Designing a minibinder against a bacterial CinA C-terminal domain-containing protein

This site on a bacterial CinA C-terminal domain-containing protein poses a problem of mixed chemistry. Its mostly helical surface sets methionine and leucine side chains among acids, arginines and amides, so a binder that covers the nonpolar groups must also accommodate polar neighbors that would otherwise be in water. All structures and binding effects described here are computed, not measured.

Target sequence: MAVKQDMETIEVIIGRLLRKRGWRLSIAESCTGGLIGHRITNVPGSSDYFDGGVITYSNDAKRELLKVPEETIATFGSVSHQTAVAMADGIRKLRGVEIGIGVTGIAGPAGGTAAKPVGLVYVALSSPVRVECKEFRFNGDREMIKLQASEAALNMLRRLLEEPVVV

Starting binder, 68 residues: DDDDDGGDDRTISQDKLNKLLQALHKEAKEMSIEEIEALIEKFKQKGVPQIFIILLEIMLEKKRRAAQ

A model of the two together, with the target as the first chain:
Amino acid sequence: MAVKQDMETIEVIIGRLLRKRGWRLSIAESCTGGLIGHRITNVPGSSDYFDGGVITYSNDAKRELLKVPEETIATFGSVSHQTAVAMADGIRKLRGVEIGIGVTGIAGPAGGTAAKPVGLVYVALSSPVRVECKEFRFNGDREMIKLQASEAALNMLRRLLEEPVVV
Amino acid sequence: DDDDDGGDDRTISQDKLNKLLQALHKEAKEMSIEEIEALIEKFKQKGVPQIFIILLEIMLEKKRRAAQ
Repeated sequence: MAVKQDMETIEVIIGRLLRKRGWRLSIAESCTGGLIGHRITNVPGSSDYFDGGVITYSNDAKRELLKVPEETIATFGSVSHQTAVAMADGIRKLRGVEIGIGVTGIAGPAGGTAAKPVGLVYVALSSPVRVECKEFRFNGDREMIKLQASEAALNMLRRLLEEPVVV
Repeated sequence: DDDDDGGDDRTISQDKLNKLLQALHKEAKEMSIEEIEALIEKFKQKGVPQIFIILLEIMLEKKRRAAQ
């Protein structure tokens, strides 16, 4: 029958899992432009576990709002594993929450290079369990890259939250 | 909780979801404003995952701006 019709959405699942742990989430977006926050806040009652976030589109915003080290951006670029991790750590620390997400990438249509093409996105999680970061190479136009990046971020969060809590 | 505590069985795989999203994007490029509006309402009634509705809303706004 219509499995999609009865599917619990990832945003609802994340909310249930965050409530179960008593964890709060804050996010640092760049290329996704607020899309992750939009998806989370579309769930009624999400303020119980969602603290908020920032959209750090410029390098100065990453430095000033999230305390991303200037050397990190200068050495590795604003679209890098190191910058995504610094964004996730930064929002988590500055907001005093259990989980921070950092997303930086190149949604296009301009802004890519041979070394860092359009569609390159880094998604980082910072949590009490671990810090992790994944590199993605998404296809499609600007809107598709942003949507795929938001889904990747939420999926990484869901997977971490589904792990058993072991003392 | 007789089912495995895994949530993986309750969600569409990321690869399958991305393929569906790309297919919808391609199809919606050829749809009229009225067709996209109707599809959005149908998806909302059927409880389709939010990401597909968001894609359609983005494309609807693009088409409306192009039409002025």

The starting binder meets the target mainly through its helices 1 and 3. Each round makes a replacement in the parent, meaning the best design so far. Replacements are always in the binder, and target residues are identified as such.

In round 1, L55->I is expected to reduce affinity. L55, in helix 3, rests against target M144 and L147, whereas the isoleucine variant cannot be placed reliably on the target. The two side chains are equally large and similarly nonpolar, so the position of the branch probably matters. The parent keeps leucine.

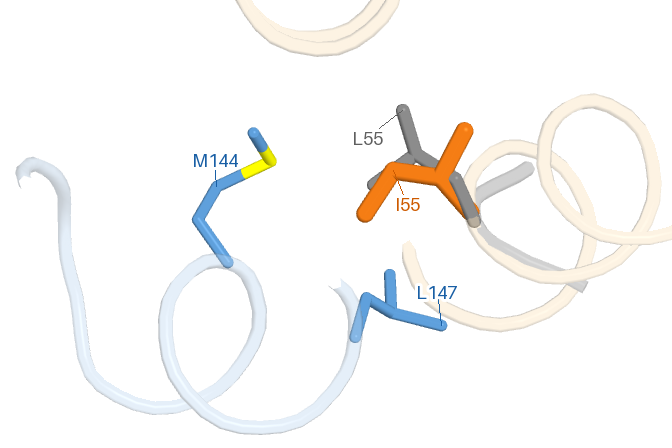
L55->I beside target M144 and L147, with the old side chain gray, the new one orange and target residues blue. Here and below, any dashes link polar atoms that lie close in one sampled model; the text goes by what most predictions agree on, which may be fewer bonds.

G7->Y, in round 2, leaves predicted affinity about the same and is not kept. Neither residue makes a lasting contact with the target from this loop position.

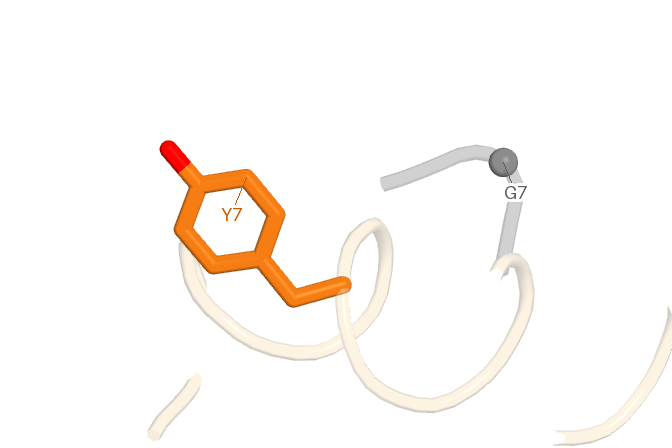
G7->Y, with the old binder laid onto the new pose and no target residue near enough to draw.

Round 3 tries L21->E and gives a comparable predicted binder, so the parent stays. L21, in helix 1, lies against target M144. With glutamate the binder docks differently, and the new side chain only grazes target W23. The contacts do not explain why the two arrangements fare alike.

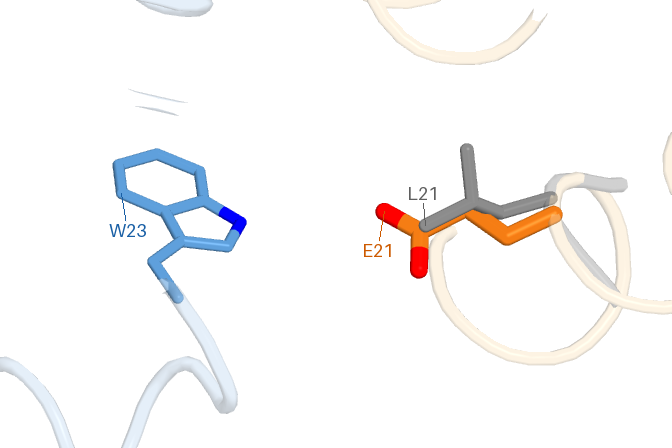
L21->E near target W23, with the old binder laid onto the new pose.

With L55->K in round 4, predicted affinity is lower, and the replacement is dropped. Leucine's packing against target M144 and L147 gives way to an uncertain binding mode. A charged amine is probably ill suited to these nonpolar partners.

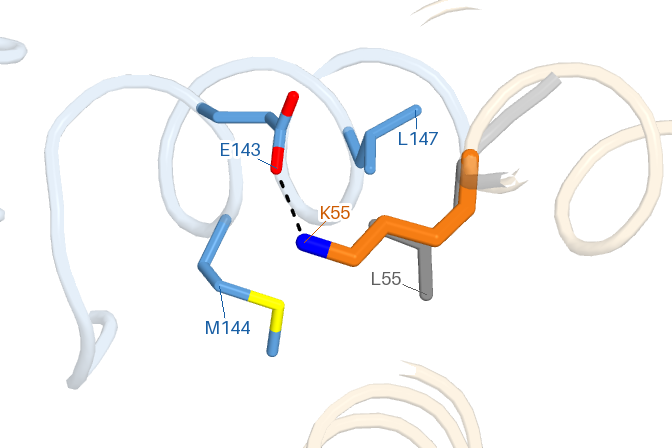
L55->K beside target E143, M144 and L147.

Round 5, G7->P, has little effect on predicted affinity. The loop residue still has no stable partner, although the binder shifts, bringing its L20 and F52 against target M1 and its P49 against target V3. These added contacts bring no evident benefit, and glycine stays.

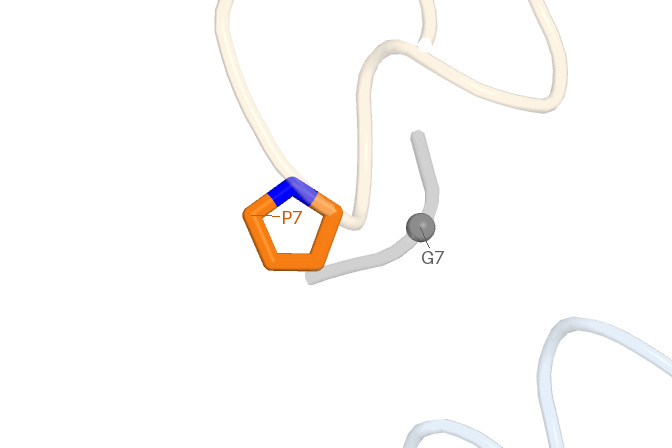
G7->P, with the old binder laid onto the new pose and no target residue near enough to draw.

In round 6, H25->R is expected to enhance affinity and is carried forward. H25, in helix 1, hydrogen bonds to target D141 and touches target M144. Arginine retains the methionine contact and forms salt bridges with target D141 and E143, which suggests that its reach and positive charge suit this acidic spot. The binder also shifts: its Q14 leaves target N155 to hydrogen bond with the backbone of target R137 and lie against target F138, while its I51 loses contact with target R39.

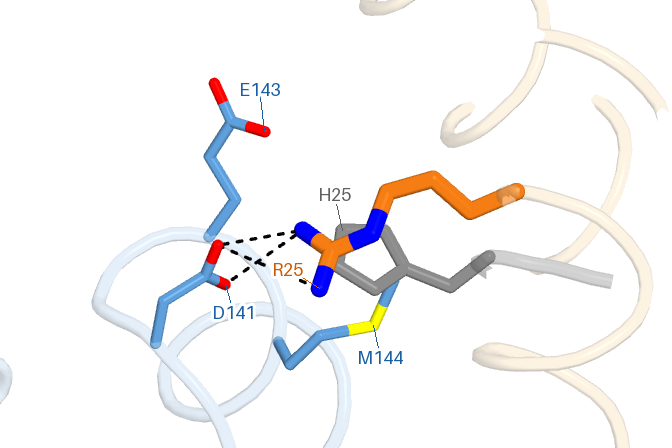
H25->R beside target D141, E143 and M144.

I51->N makes a much poorer predicted binder in round 7 and is discarded. I51, in helix 3, sits against target L147 and E151, but with asparagine no dependable complex emerges. A polar amide is probably a poor cover for the target's leucine.

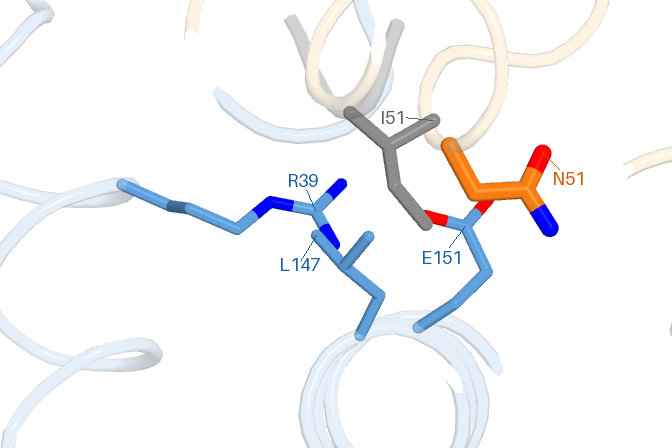
I51->N beside target R39, L147 and E151.

Round 8 tests L55->F, and predicted affinity is lower. Phenylalanine still meets target M144 and L147, but helix 1 contacts rearrange. Binder L17 reaches target Q148, and binder N18 exchanges packing on that residue for hydrogen bonds to it and to the backbone of target N139. Meanwhile binder L21 loses target M144, and binder R25 loses its bridge to target E143. The ring may crowd its neighbors, and leucine is retained.

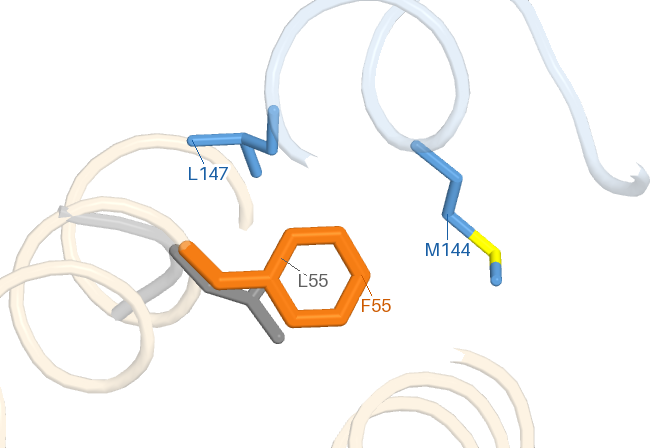
L55->F beside target M144 and L147.

N18->T, in round 9, is expected to reduce affinity and is not adopted. In helix 1, asparagine's packing against target Q148 becomes a hydrogen bond from threonine. Such a bond need not be a net gain, since both partners could otherwise bond to water, though the contacts leave the cause unclear.

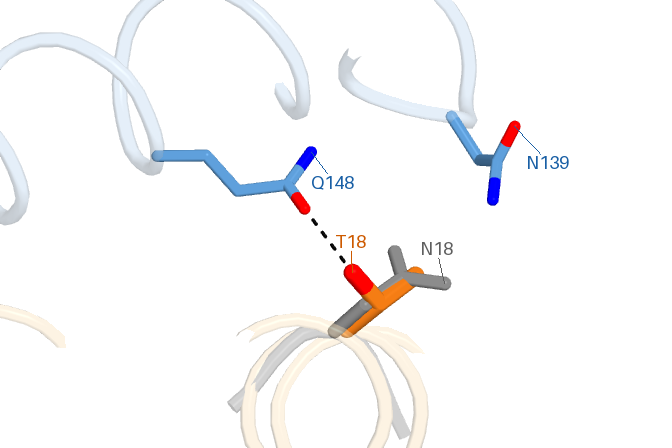
N18->T beside target N139 and Q148.

Round 10 repeats L21->E on the parent that now carries R25, giving a poorer predicted binder. Contact with target M144 disappears, the binder sits differently, and glutamate finds no consistent partner. Leucine stays. The contrast with round 3 shows that a replacement's predicted effect can depend on its parent.

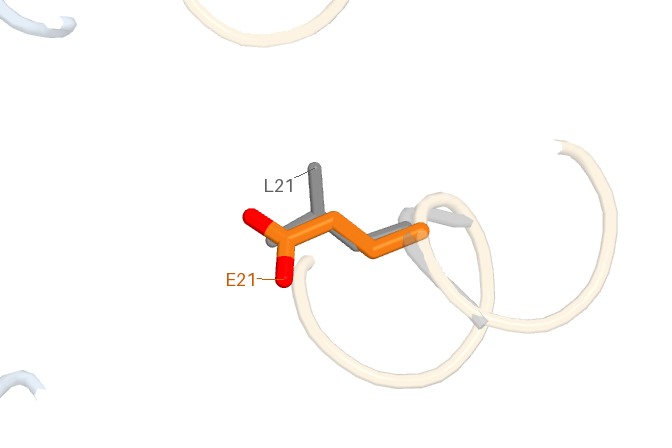
L21->E, with the old binder laid onto the new pose and no target residue near enough to draw.

With I54->N in round 11, predicted affinity is far lower, so the parent is unchanged. I54, in helix 3, nestles against target L35, R39 and L147, while the variant has no well-defined placement. The leucines and the hydrocarbon stem of the arginine likely favor a nonpolar partner.

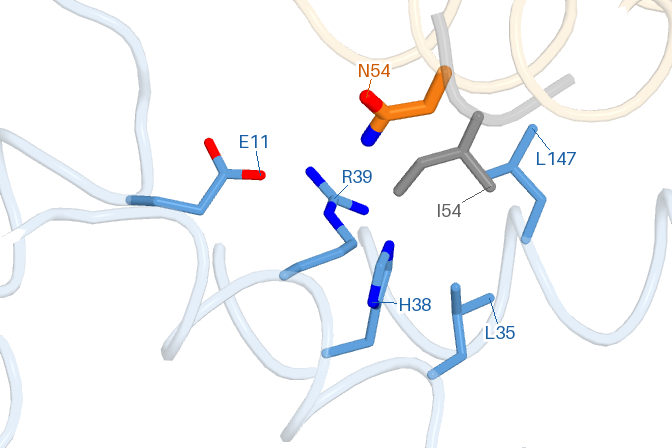
I54->N beside target E11, L35, H38, R39 and L147.

In round 12, Q50->L is expected to reduce affinity sharply and is rejected. Q50, in helix 3, fits against target E11, R39 and N42, hydrogen bonding to that asparagine and to the arginine's backbone. Leucine's side chain cannot make these bonds, which may be why its docking is uncertain.

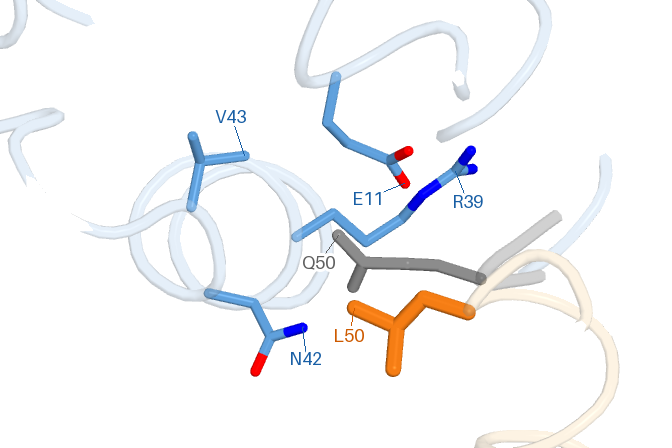
Q50->L beside target E11, R39, N42 and V43.

Q22->F leaves predicted affinity essentially unchanged in round 13 and is not kept. Q22, in helix 1, touches target M144, and the ring extends that contact to target N139, G140 and Q148. Binder I51 regains target R39, but binder Q14 loses target R137 and F138, and binder L21 loses target M144. Gains and losses plausibly cancel.

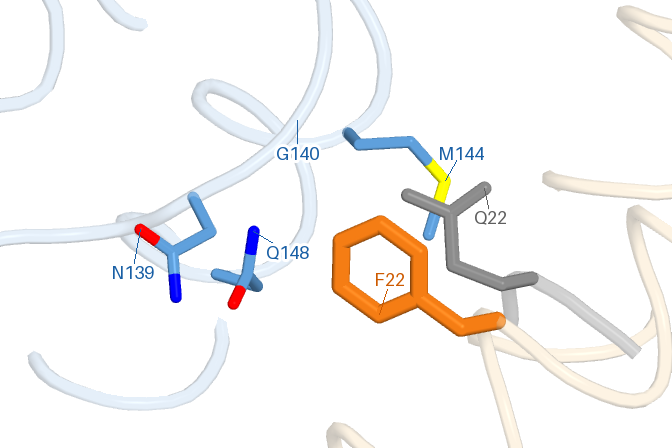
Q22->F beside target N139, G140, M144 and Q148.

Round 14, L21->F, yields a much poorer predicted binder, and leucine remains. The ring reaches beyond target M144 to target L147 and Q148, while binder L17 and I51 pick up target Q148 and R39, respectively. However, binder R25 loses its salt bridge to target E143. The extra bulk may distort the fit, although the contacts do not fully explain so large a drop.

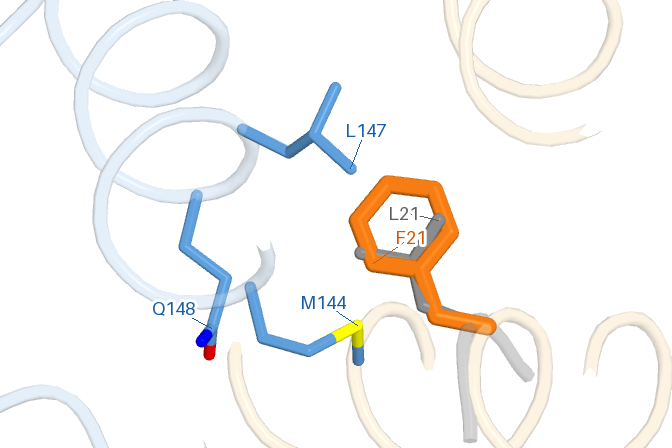
L21->F beside target M144, L147 and Q148.

After R25->I in round 15, predicted affinity is much lower, and arginine is kept. Isoleucine cannot form the bridges to target D141 and E143, and the variant finds no convincing position. This supports the inference that polar pairing matters here, beyond simply covering target M144.

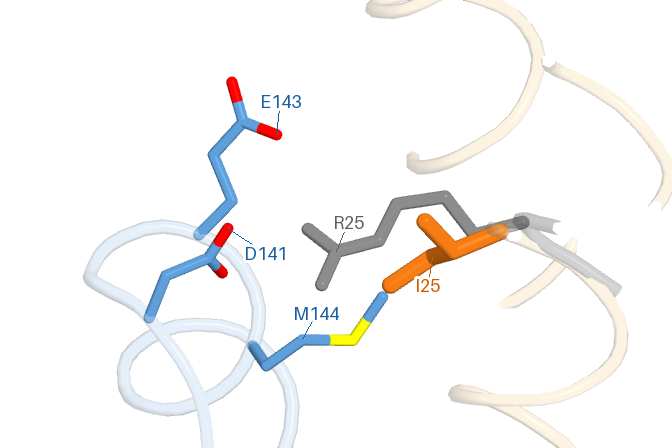
R25->I beside target D141, E143 and M144, with the variant laid onto the earlier design's pose.

I51->V, in round 16, gives a better predicted binder, which becomes the parent. Valine keeps target L147 and gives up target E151, while binder L17 gains target Q148 and binder L21 gains target L147. Removing one carbon may let helix 1 settle closer while preserving a branched nonpolar contact.

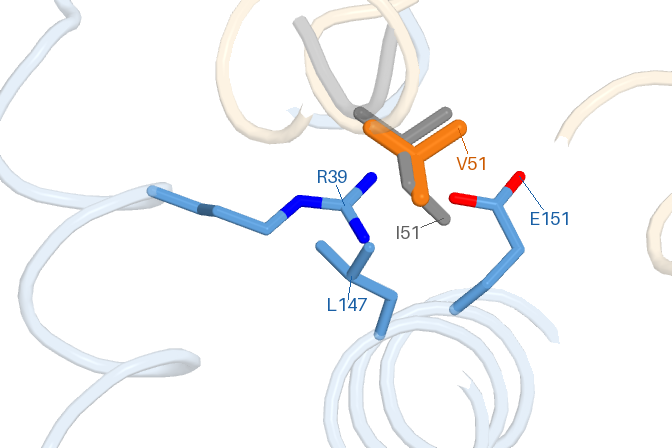
I51->V beside target R39, L147 and E151.

In round 17, V51->A is expected to reduce affinity greatly, so valine stays. Valine leans on target L147, whereas the alanine variant cannot be docked with any certainty. A lone methyl group is probably too small to fill the space.

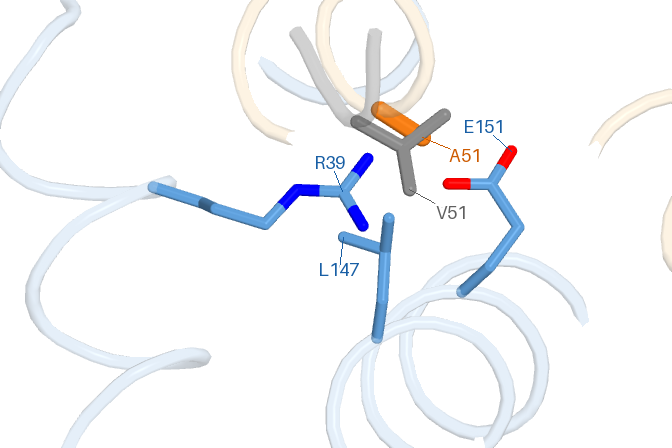
V51->A beside target R39, L147 and E151.

Round 18 tries N18->L, and predicted affinity is higher, making this the new parent. Where asparagine touches only target Q148, leucine also lies against target N139 and M144, although binder Q22 loses its contact with the methionine. Leucine seems to provide nonpolar coverage that neither asparagine nor threonine offers.

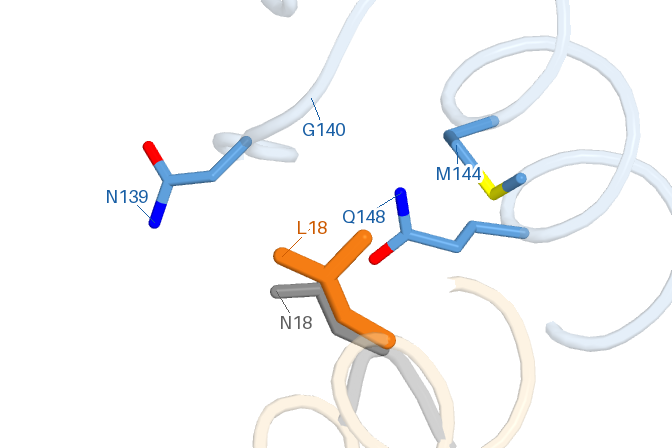
N18->L beside target N139, G140, M144 and Q148.

L55->W produces a poorer predicted binder in round 19 and is set aside. Tryptophan keeps leucine's contacts with target M144 and L147, but binder Q22 takes the place of binder L18 against the methionine, and binder R25 loses its bridge to target E143. As with phenylalanine, a large ring here appears to disturb helix 1.

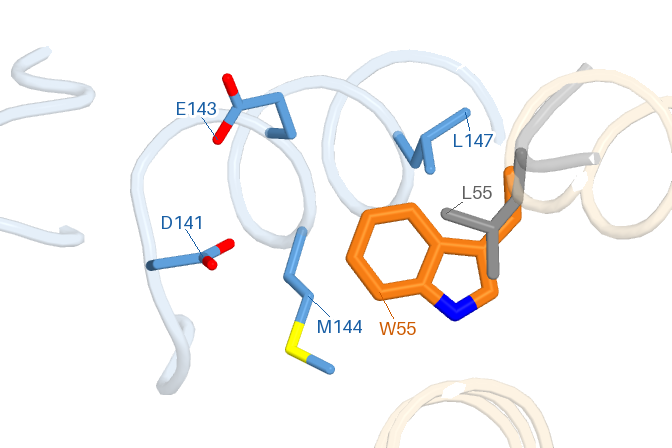
L55->W beside target D141, E143, M144 and L147.

The best design overall carries H25->R + I51->V + N18->L. It is a far better predicted binder than the start, and its interface is modelled with confidence.

Final sequence: DDDDDGGDDRTISQDKLLKLLQALRKEAKEMSIEEIEALIEKFKQKGVPQVFIILLEIMLEKKRRAAQ

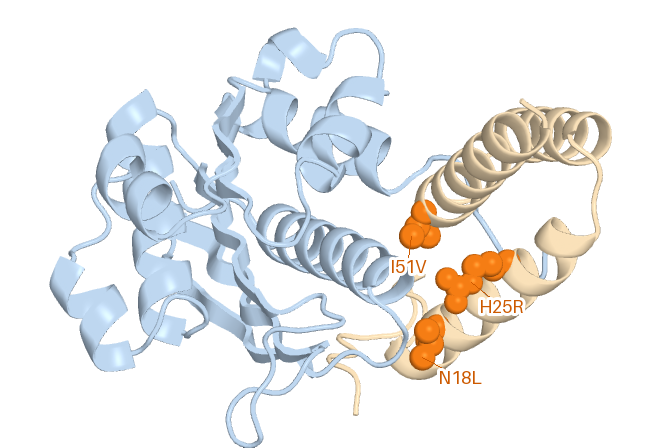
The whole final complex, with the target pale blue, the binder pale orange and the side chains that differ from the start as orange spheres.

The predictions favor a closely fitted aliphatic core, with binder L18, L21, V51, I54 and L55 covering the patch around target M144 and L147. Leucine is preferred at binder positions 18 and 55, and at 21 once R25 is present. Valine suits position 51 better than the larger isoleucine or the smaller alanine, and isoleucine suits 54 far better than asparagine.

Around that core, the predictions favor specific polar partners: a long, positive side chain at binder position 25 for target D141 and E143, and glutamine at position 50 for target N42 and the backbone of target R39. The final model also pairs binder D3, T11, Q14, L17 and K62 with target K134, R158, R137, E151 and E143, respectively, though no round tests these positions.

The changes to avoid, by these predictions, are aromatic rings at binder positions 21 and 55, polar or charged groups in the core, and nonpolar replacements at 25 and 50. The changes tried at 7 and 22 bring no expected gain, and broader contact alone is a poor guide, especially when it costs the salt bridge between binder R25 and target E143.